Target, a recombinase family protein from Kribbella (possibly a single domain of it): MTIIHGEIMEIKKPTRPFVAIYLRELKPMTASEMAHATSFLMTRARRRGFNPDEVEIFVEKLETAPAAFQKMADKLTERGERVMMIPSIKDLDGLGSPPLAVIEALTADRVEVLITGPVT

Starting binder, a nanobody numbered sequentially along its chain: QVQLQESGGGLVQAGGSLRLSCKASGITVSDHVMTWYRQAPGKERELVALIARNGRTITVDSVKGRFTISRDNVQNTVYLEMNNLKPEDTAVYYCNAVDVNTGAEYWGQGTQVTVSS

Folding the sequences together gives this model.
Amino acid sequence: MTIIHGEIMEIKKPTRPFVAIYLRELKPMTASEMAHATSFLMTRARRRGFNPDEVEIFVEKLETAPAAFQKMADKLTERGERVMMIPSIKDLDGLGSPPLAVIEALTADRVEVLITGPVT
Amino acid sequence: QVQLQESGGGLVQAGGSLRLSCKASGITVSDHVMTWYRQAPGKERELVALIARNGRTITVDSVKGRFTISRDNVQNTVYLEMNNLKPEDTAVYYCNAVDVNTGAEYWGQGTQVTVSS
């Protein structure tokens, strides 16, 4: 790190990106399958230049109440730059609205949605 | 009667460009979420790009920077501009419209895009 006059660390509040990774359990998954999906999505976030401390993963279980989605949305609204990463629009199933309506609402709320493609 | 009619597909060499069109009748494209999907042989249909009613767009990671979705409300037409095409882009491309208020969903018949190496 170079000492720039007056700074070991930047004085300005960083506008750090926050990336919410949302993963919906579309069918029962083992812990191993979930860990693989998580690792896959983390690798994709890293390829886009996000550090691990800039990323939070929200996993939604096979349930009717989308508690993880709501927690994610609350955290996104606290950010100036709102980024969400999902494998596919099917991960937005079960939220009480069709996935495309959810996408439209997210874009209206200035959320950048990144779709990685299915976990392999 | 609602119709989505795709055109502009064809055979193109890798690195080439194509522009797909989806002409709509019976609906207004600006009142719907308009989406391009594609389906390669033996694979499930996958989303490529969408344009929301407010004009914001989303493009899947594999085509980001290469494909651009746009909308012409006067011509009632949605486009997919495809640049730097690769063999893995070979698929049937489908136009889709969803009325998010009623849930009504409409599909075109598809247009073939074949990218040769």

The site comprised the target's helical residues R44, R48, I89, K90, L100, A101, I103, E104, T107 and A108, strand residues V113 and I115, and loop residues P98, R110, V111 and T116. The starting binder laid nonpolar side chains against much of this surface, while its E44 formed a salt bridge with target K90, its R53 with E104, and its D61 with R44 and R48. All structures and binding outcomes here were computed, not measured. Each trial was compared with the parent, the best design up to that point.

Trial 1 made V33->F, and the variant was predicted to bind far worse. In CDR1, V33 had rested against target L100 and E104; with phenylalanine, the complex could not be modelled reliably. The rigid ring was probably too bulky to fit against that helix.

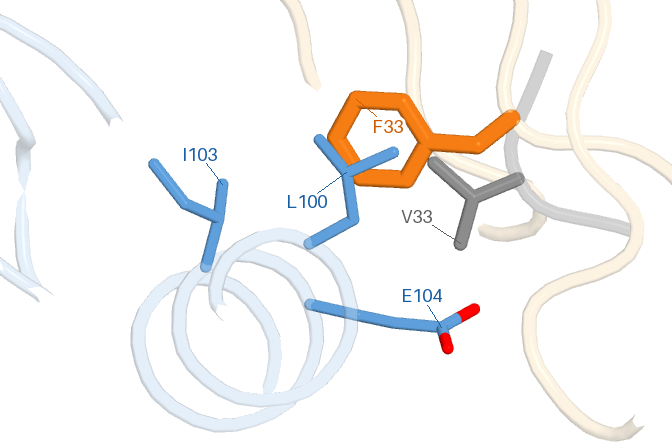
V33->F beside target L100, I103 and E104, with the old side chain gray, the new one orange and the target blue. These views use one predicted model apiece and draw its polar contacts as dashes; the discussion ignores those that don't recur across predictions.

In trial 2, L50->D/I58->M strongly disfavored the modelled complex. These CDR2 residues had both touched target I103, and I58 also reached V113 and I115. No dependable pose remained. Burying an aspartate against nonpolar surface is generally costly, but the effects of the two mutations could not be separated.

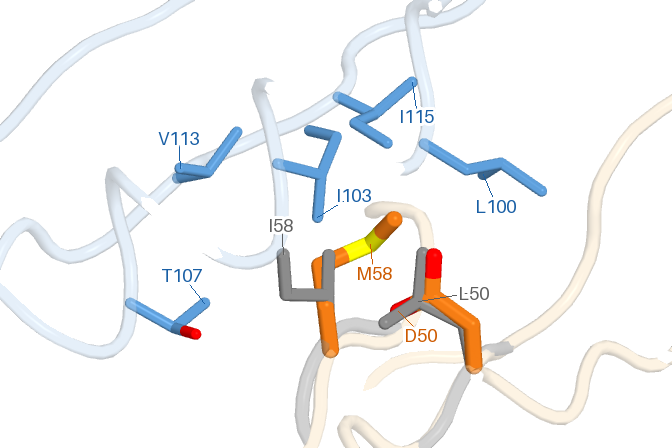
L50->D/I58->M overlaid on the parent's pose, near target L100, I103, V113 and I115.

Trial 3, V98->L, was favorable for predicted binding. In CDR3, valine had contacted target L100, and the longer leucine reached A101 as well, plausibly covering more of the helix's nonpolar surface. Binder Y37 also picked up target I89. This variant became the parent.

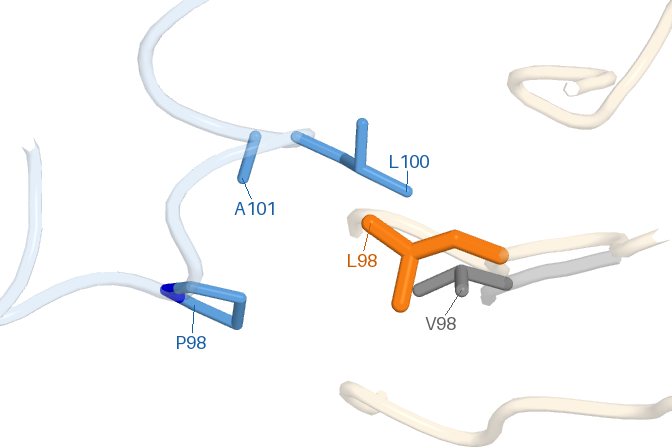
V98->L near target P98, L100 and A101.

With N54->S in trial 4, the binder was expected to bind about as well as before. The CDR2 asparagine had only grazed target E104, T107 and A108, and serine grazed E104 alone. There was apparently little to lose at this edge, and the parent was kept.

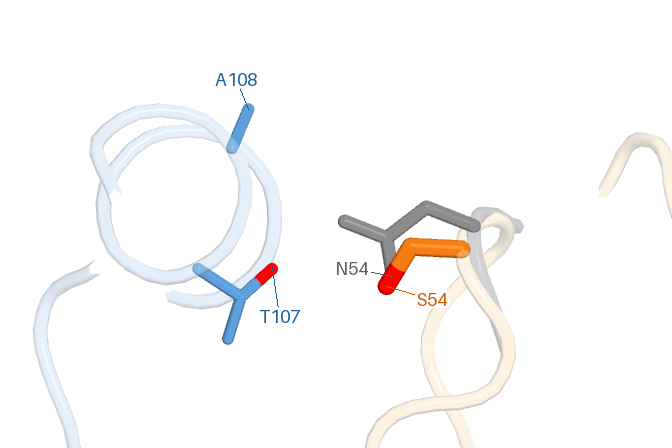
N54->S near target T107 and A108.

In trial 5, A104->D left predicted complex formation essentially unaffected. Neither side chain at this CDR3 position held a steady contact with the target, so the added charge presumably stayed in solvent. It was not carried forward.

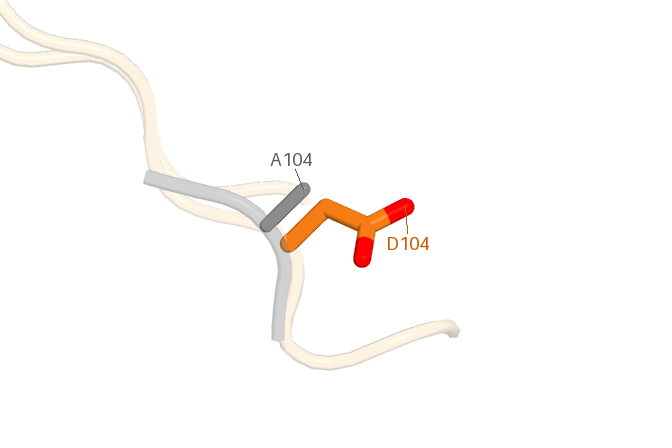
A104->D on the binder, with no target residue close enough to draw.

Trial 6, I58->R/V100->I, was highly unfavorable in the prediction. Binder I58 had lain against target T107, V113 and I115, and binder V100, in CDR3, against A101. The variant had no trustworthy pose. A long, charged arginine seemed ill suited to the nonpolar strand residues, though neither mutation was tested alone.

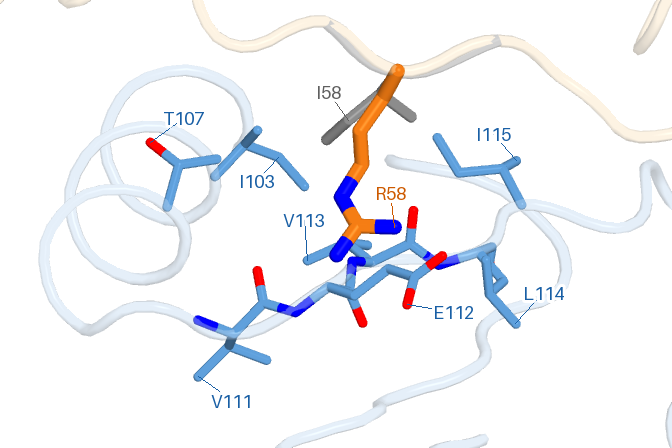
I58->R overlaid on the parent's pose, near target I103, T107, V113 and I115.

The V33->K/R56->S variant of trial 7 was computed to bind much worse. V33 had contacted target E104, while R56 in CDR2 had leaned on T107 and hydrogen-bonded to its backbone. Lysine might have paired with E104, but no credible arrangement emerged. Crowding at position 33, the loss of arginine's reach, or both could have been responsible.

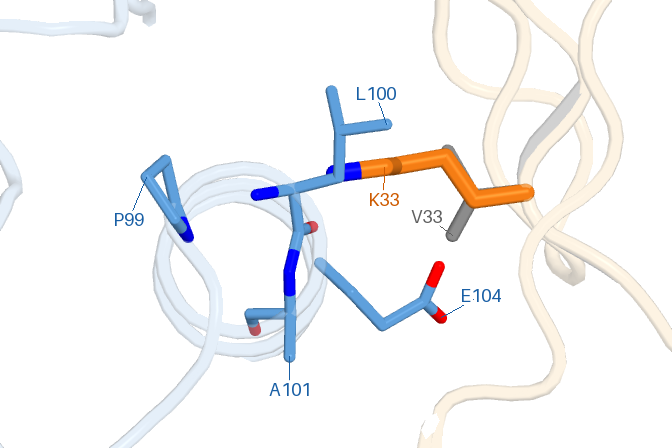
V33->K overlaid on the parent's pose, near target L100, A101 and E104.

Relative to the parent, L50->I in trial 8 favored the modelled complex. Leucine had contacted target I103, whereas isoleucine engaged both L100 and I103, although binder Y37 lost its contact with I89. The two side chains are the same size, so branching nearer the backbone probably gave a better fit. This became the new parent.

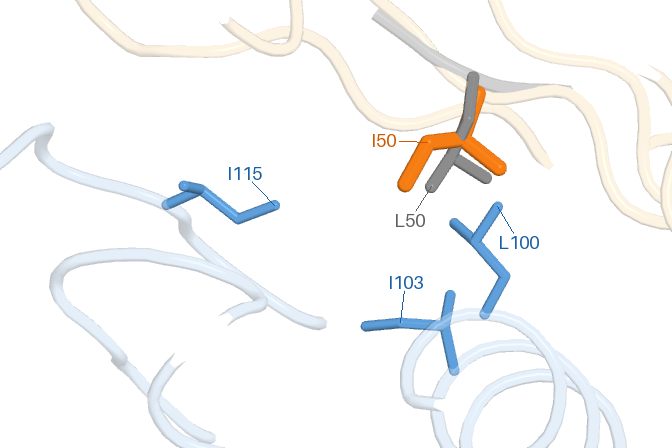
L50->I near target L100, I103 and I115.

Trial 9, I58->K, was very unfavorable for predicted binding. Isoleucine had sat on target V113 and I115, and lysine yielded no reliable complex. This single mutation was enough to do the damage, plausibly because it replaced a compact hydrophobic group with a flexible, charged one.

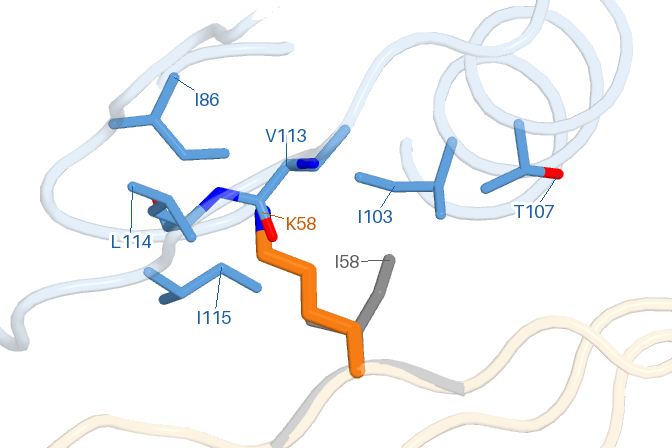
I58->K overlaid on the parent's pose, near target I103, T107, V113 and I115.

Trial 10 introduced T35->W/N54->T, and the variant was expected to bind far worse. T35 in CDR1 had just brushed target L100, and N54 had skimmed E104, T107 and A108. The variant could not be placed with confidence. Since position 54 had tolerated serine, tryptophan's bulk was the likelier cause, though this was not isolated.

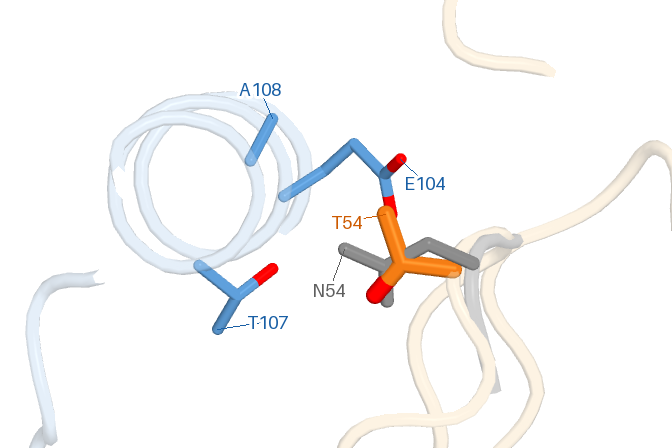
N54->T near target E104, T107 and A108.

In trial 11, I58->M strongly disfavored the computed complex. Methionine kept target V113 but traded I115 for I103. Elsewhere, binder L47 lost target I89, while binder R56 gained R110. Hydrophobicity alone was evidently insufficient at position 58, where isoleucine's branched shape seemed to matter. This mutation might also have contributed to the result of trial 2.

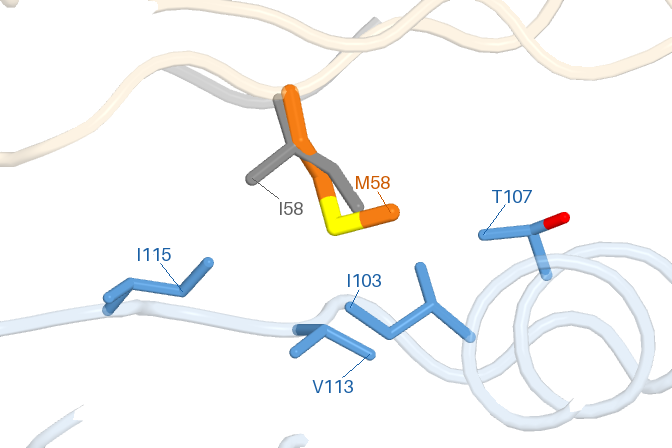
I58->M near target I103, T107, V113 and I115.

Trial 12, I50->Q, was predicted to be highly unfavorable. Where isoleucine had fitted against target L100 and I103, glutamine made only glancing contact. Those side chains offered no hydrogen-bonding partner, which probably left the amide poorly accommodated.

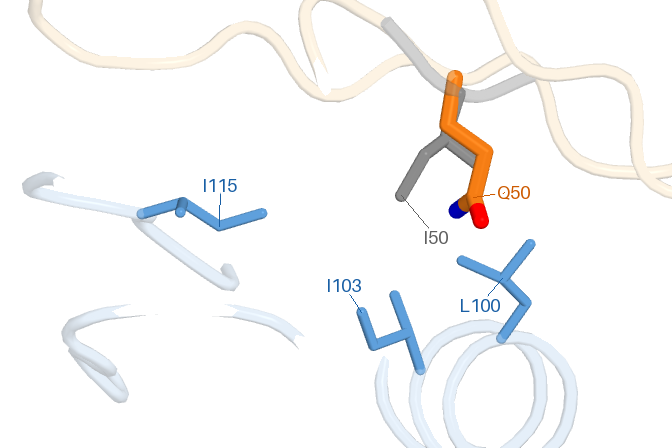
I50->Q near target L100, I103 and I115.

With I50->G in trial 13, modelled binding was far weaker. Glycine gave up the contacts with target L100 and I103, and binder I58 also came off V113 and I115. Binder Y37 regained target I89, to little avail. The side chain at position 50 appeared to support the neighboring packing as well as its own.

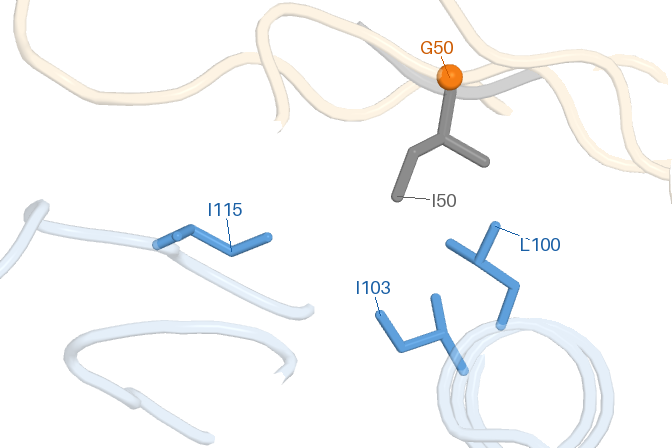
I50->G near target L100, I103 and I115.

In trial 14, N54->R/G103->H favored predicted complex formation. Arginine only grazed target E104 and A108, much as asparagine had. In CDR3, glycine had made no steady contact, while histidine settled against target P98. A ring stacked on proline offered a plausible explanation, but neither mutation was tried separately. Both were carried into the new parent.

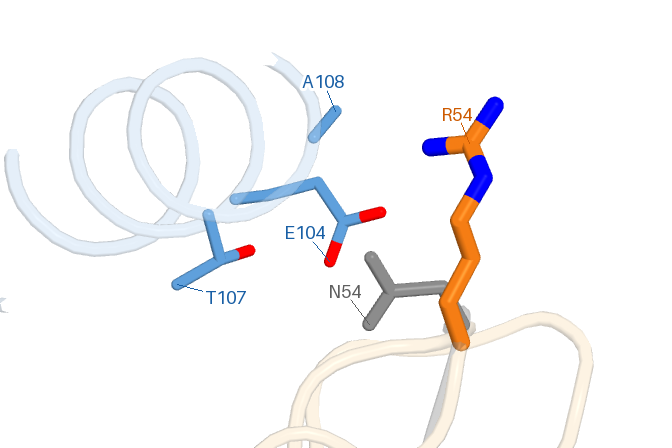
N54->R near target E104, T107 and A108.

Trial 15, T28->S, had no appreciable effect on computed binding. This CDR1 position made no lasting contact with the target before or after, so the lost methyl group apparently had no role in the interface. The parent stayed as it was.

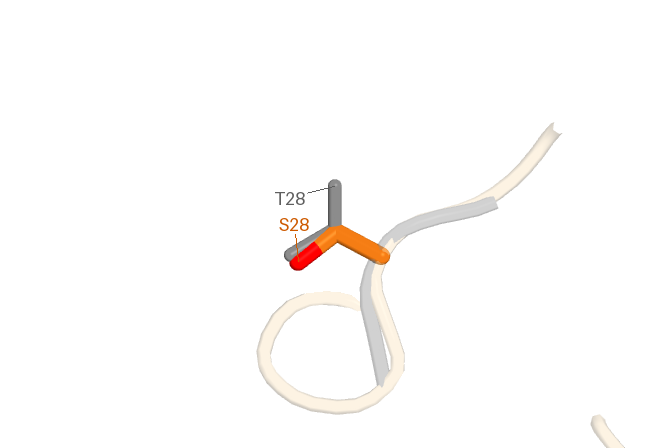
T28->S, with no target residue near enough to be shown.

The V33->L variant of trial 16 was predicted to bind about the same. Leucine retained valine's contacts with target L100 and E104, but binder I50 lost target L100 and binder V100 lost A101. The position seemed to accept a slightly larger aliphatic group at some cost to its neighbors. Valine was retained.

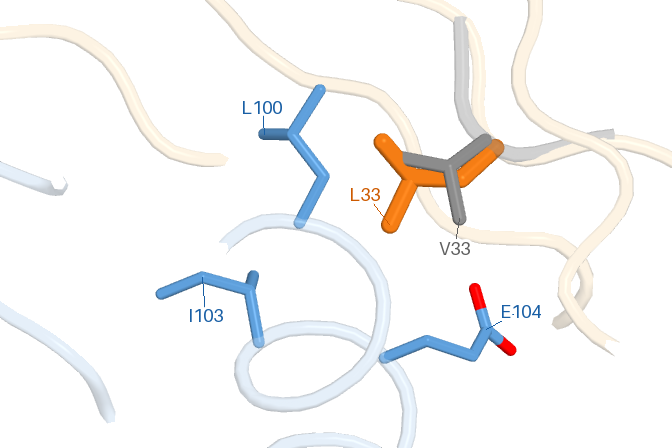
V33->L near target L100, I103 and E104.

In trial 17, I50->M/A52->L disfavored the modelled complex. Methionine still contacted target L100 and I103, and leucine at CDR2 position 52 pressed on E104 and T107, which alanine had hardly reached. Binder Y37 gained target I89, but binder I58 lost V113 and binder K64 lost R48. Added bulk may have shifted CDR2 away from the strand, though the cost could not be assigned to either mutation.

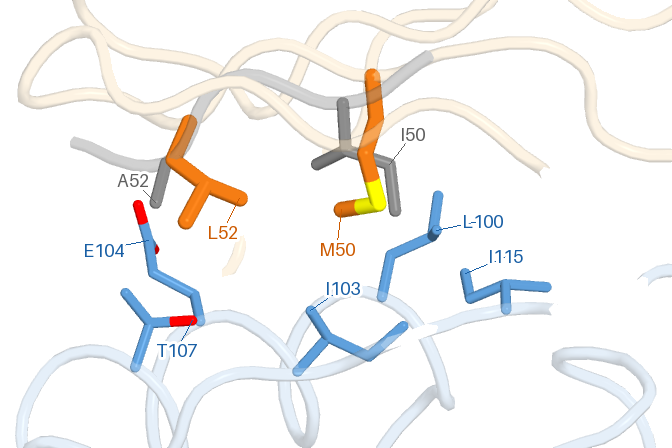
I50->M/A52->L near target L100, I103, E104 and T107.

Trial 18, I58->T, was unfavorable for predicted binding, though less severely than lysine or methionine had been. Threonine held on to target I115 but lost V113. It shares isoleucine's branching, yet was probably too short and polar to cover both residues.

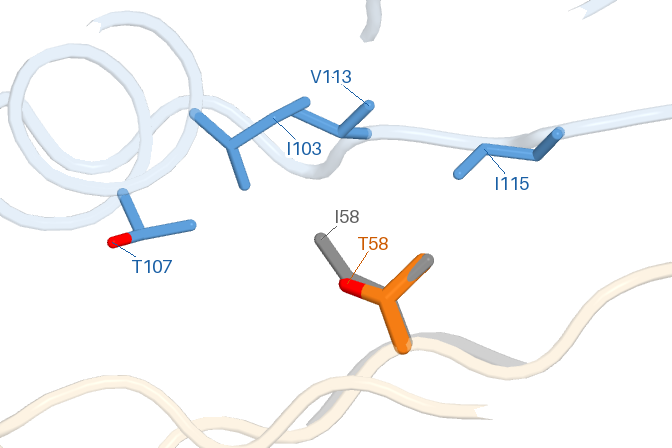
I58->T near target I103, T107, V113 and I115.

With A52->S/R53->S in trial 19, expected binding was about unchanged. S52, like alanine, only skimmed target E104 and T107. In CDR2, S53 lost arginine's salt bridge and packing with E104, but kept the backbone hydrogen bond and made another hydrogen bond to that glutamate. Contact with target A101 passed from binder V100 to H103. The salt bridge thus appeared replaceable in this pairing, and the variant was not adopted.

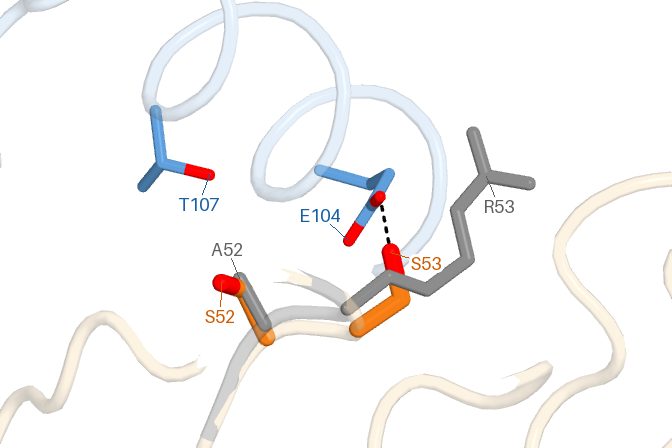
A52->S/R53->S near target E104 and T107.

The best design overall came from trial 14 and carried L50->I/N54->R/V98->L/G103->H. It had a confidently modelled interface and was predicted to bind far better than the starting nanobody.

Final sequence: QVQLQESGGGLVQAGGSLRLSCKASGITVSDHVMTWYRQAPGKERELVAIIARRGRTITVDSVKGRFTISRDNVQNTVYLEMNNLKPEDTAVYYCNALDVNTHAEYWGQGTQVTVSS

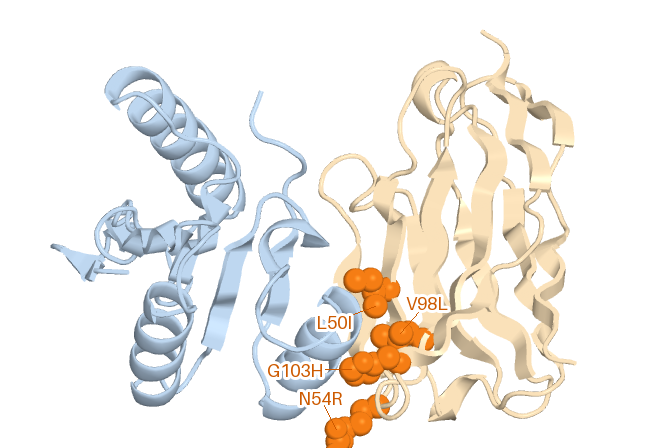
The final complex, with the target pale blue, the binder pale orange and the side chains that differ from the start as orange spheres.

For this target, the predictions favored closely fitted aliphatic side chains over its nonpolar helix and strand. Binder positions 50 and 58 carried that core, and isoleucine did best at both, with I50 on target L100 and I103 and I58 on V113 and I115. Leucine was preferred to valine at binder position 98, where it covered target L100 and A101, and position 33 accepted valine or leucine. Binder H103 on target P98, introduced together with R54, extended the interface at its edge.

Around this core, the binder's residue 53 hydrogen-bonded through its backbone to target E104, with either arginine or serine as the side chain. The framework added E44 against target K90, L47 against I89, V60 against I115, and D61 against R48 and the I115 backbone, though these positions were never varied. Binder positions 28, 54 and 104 tolerated the single substitutions tried. The predictions argued against polar residues or glycine at 50, against charged, polar or unbranched replacements at 58, and against an aromatic ring at 33 and, less certainly, at 35.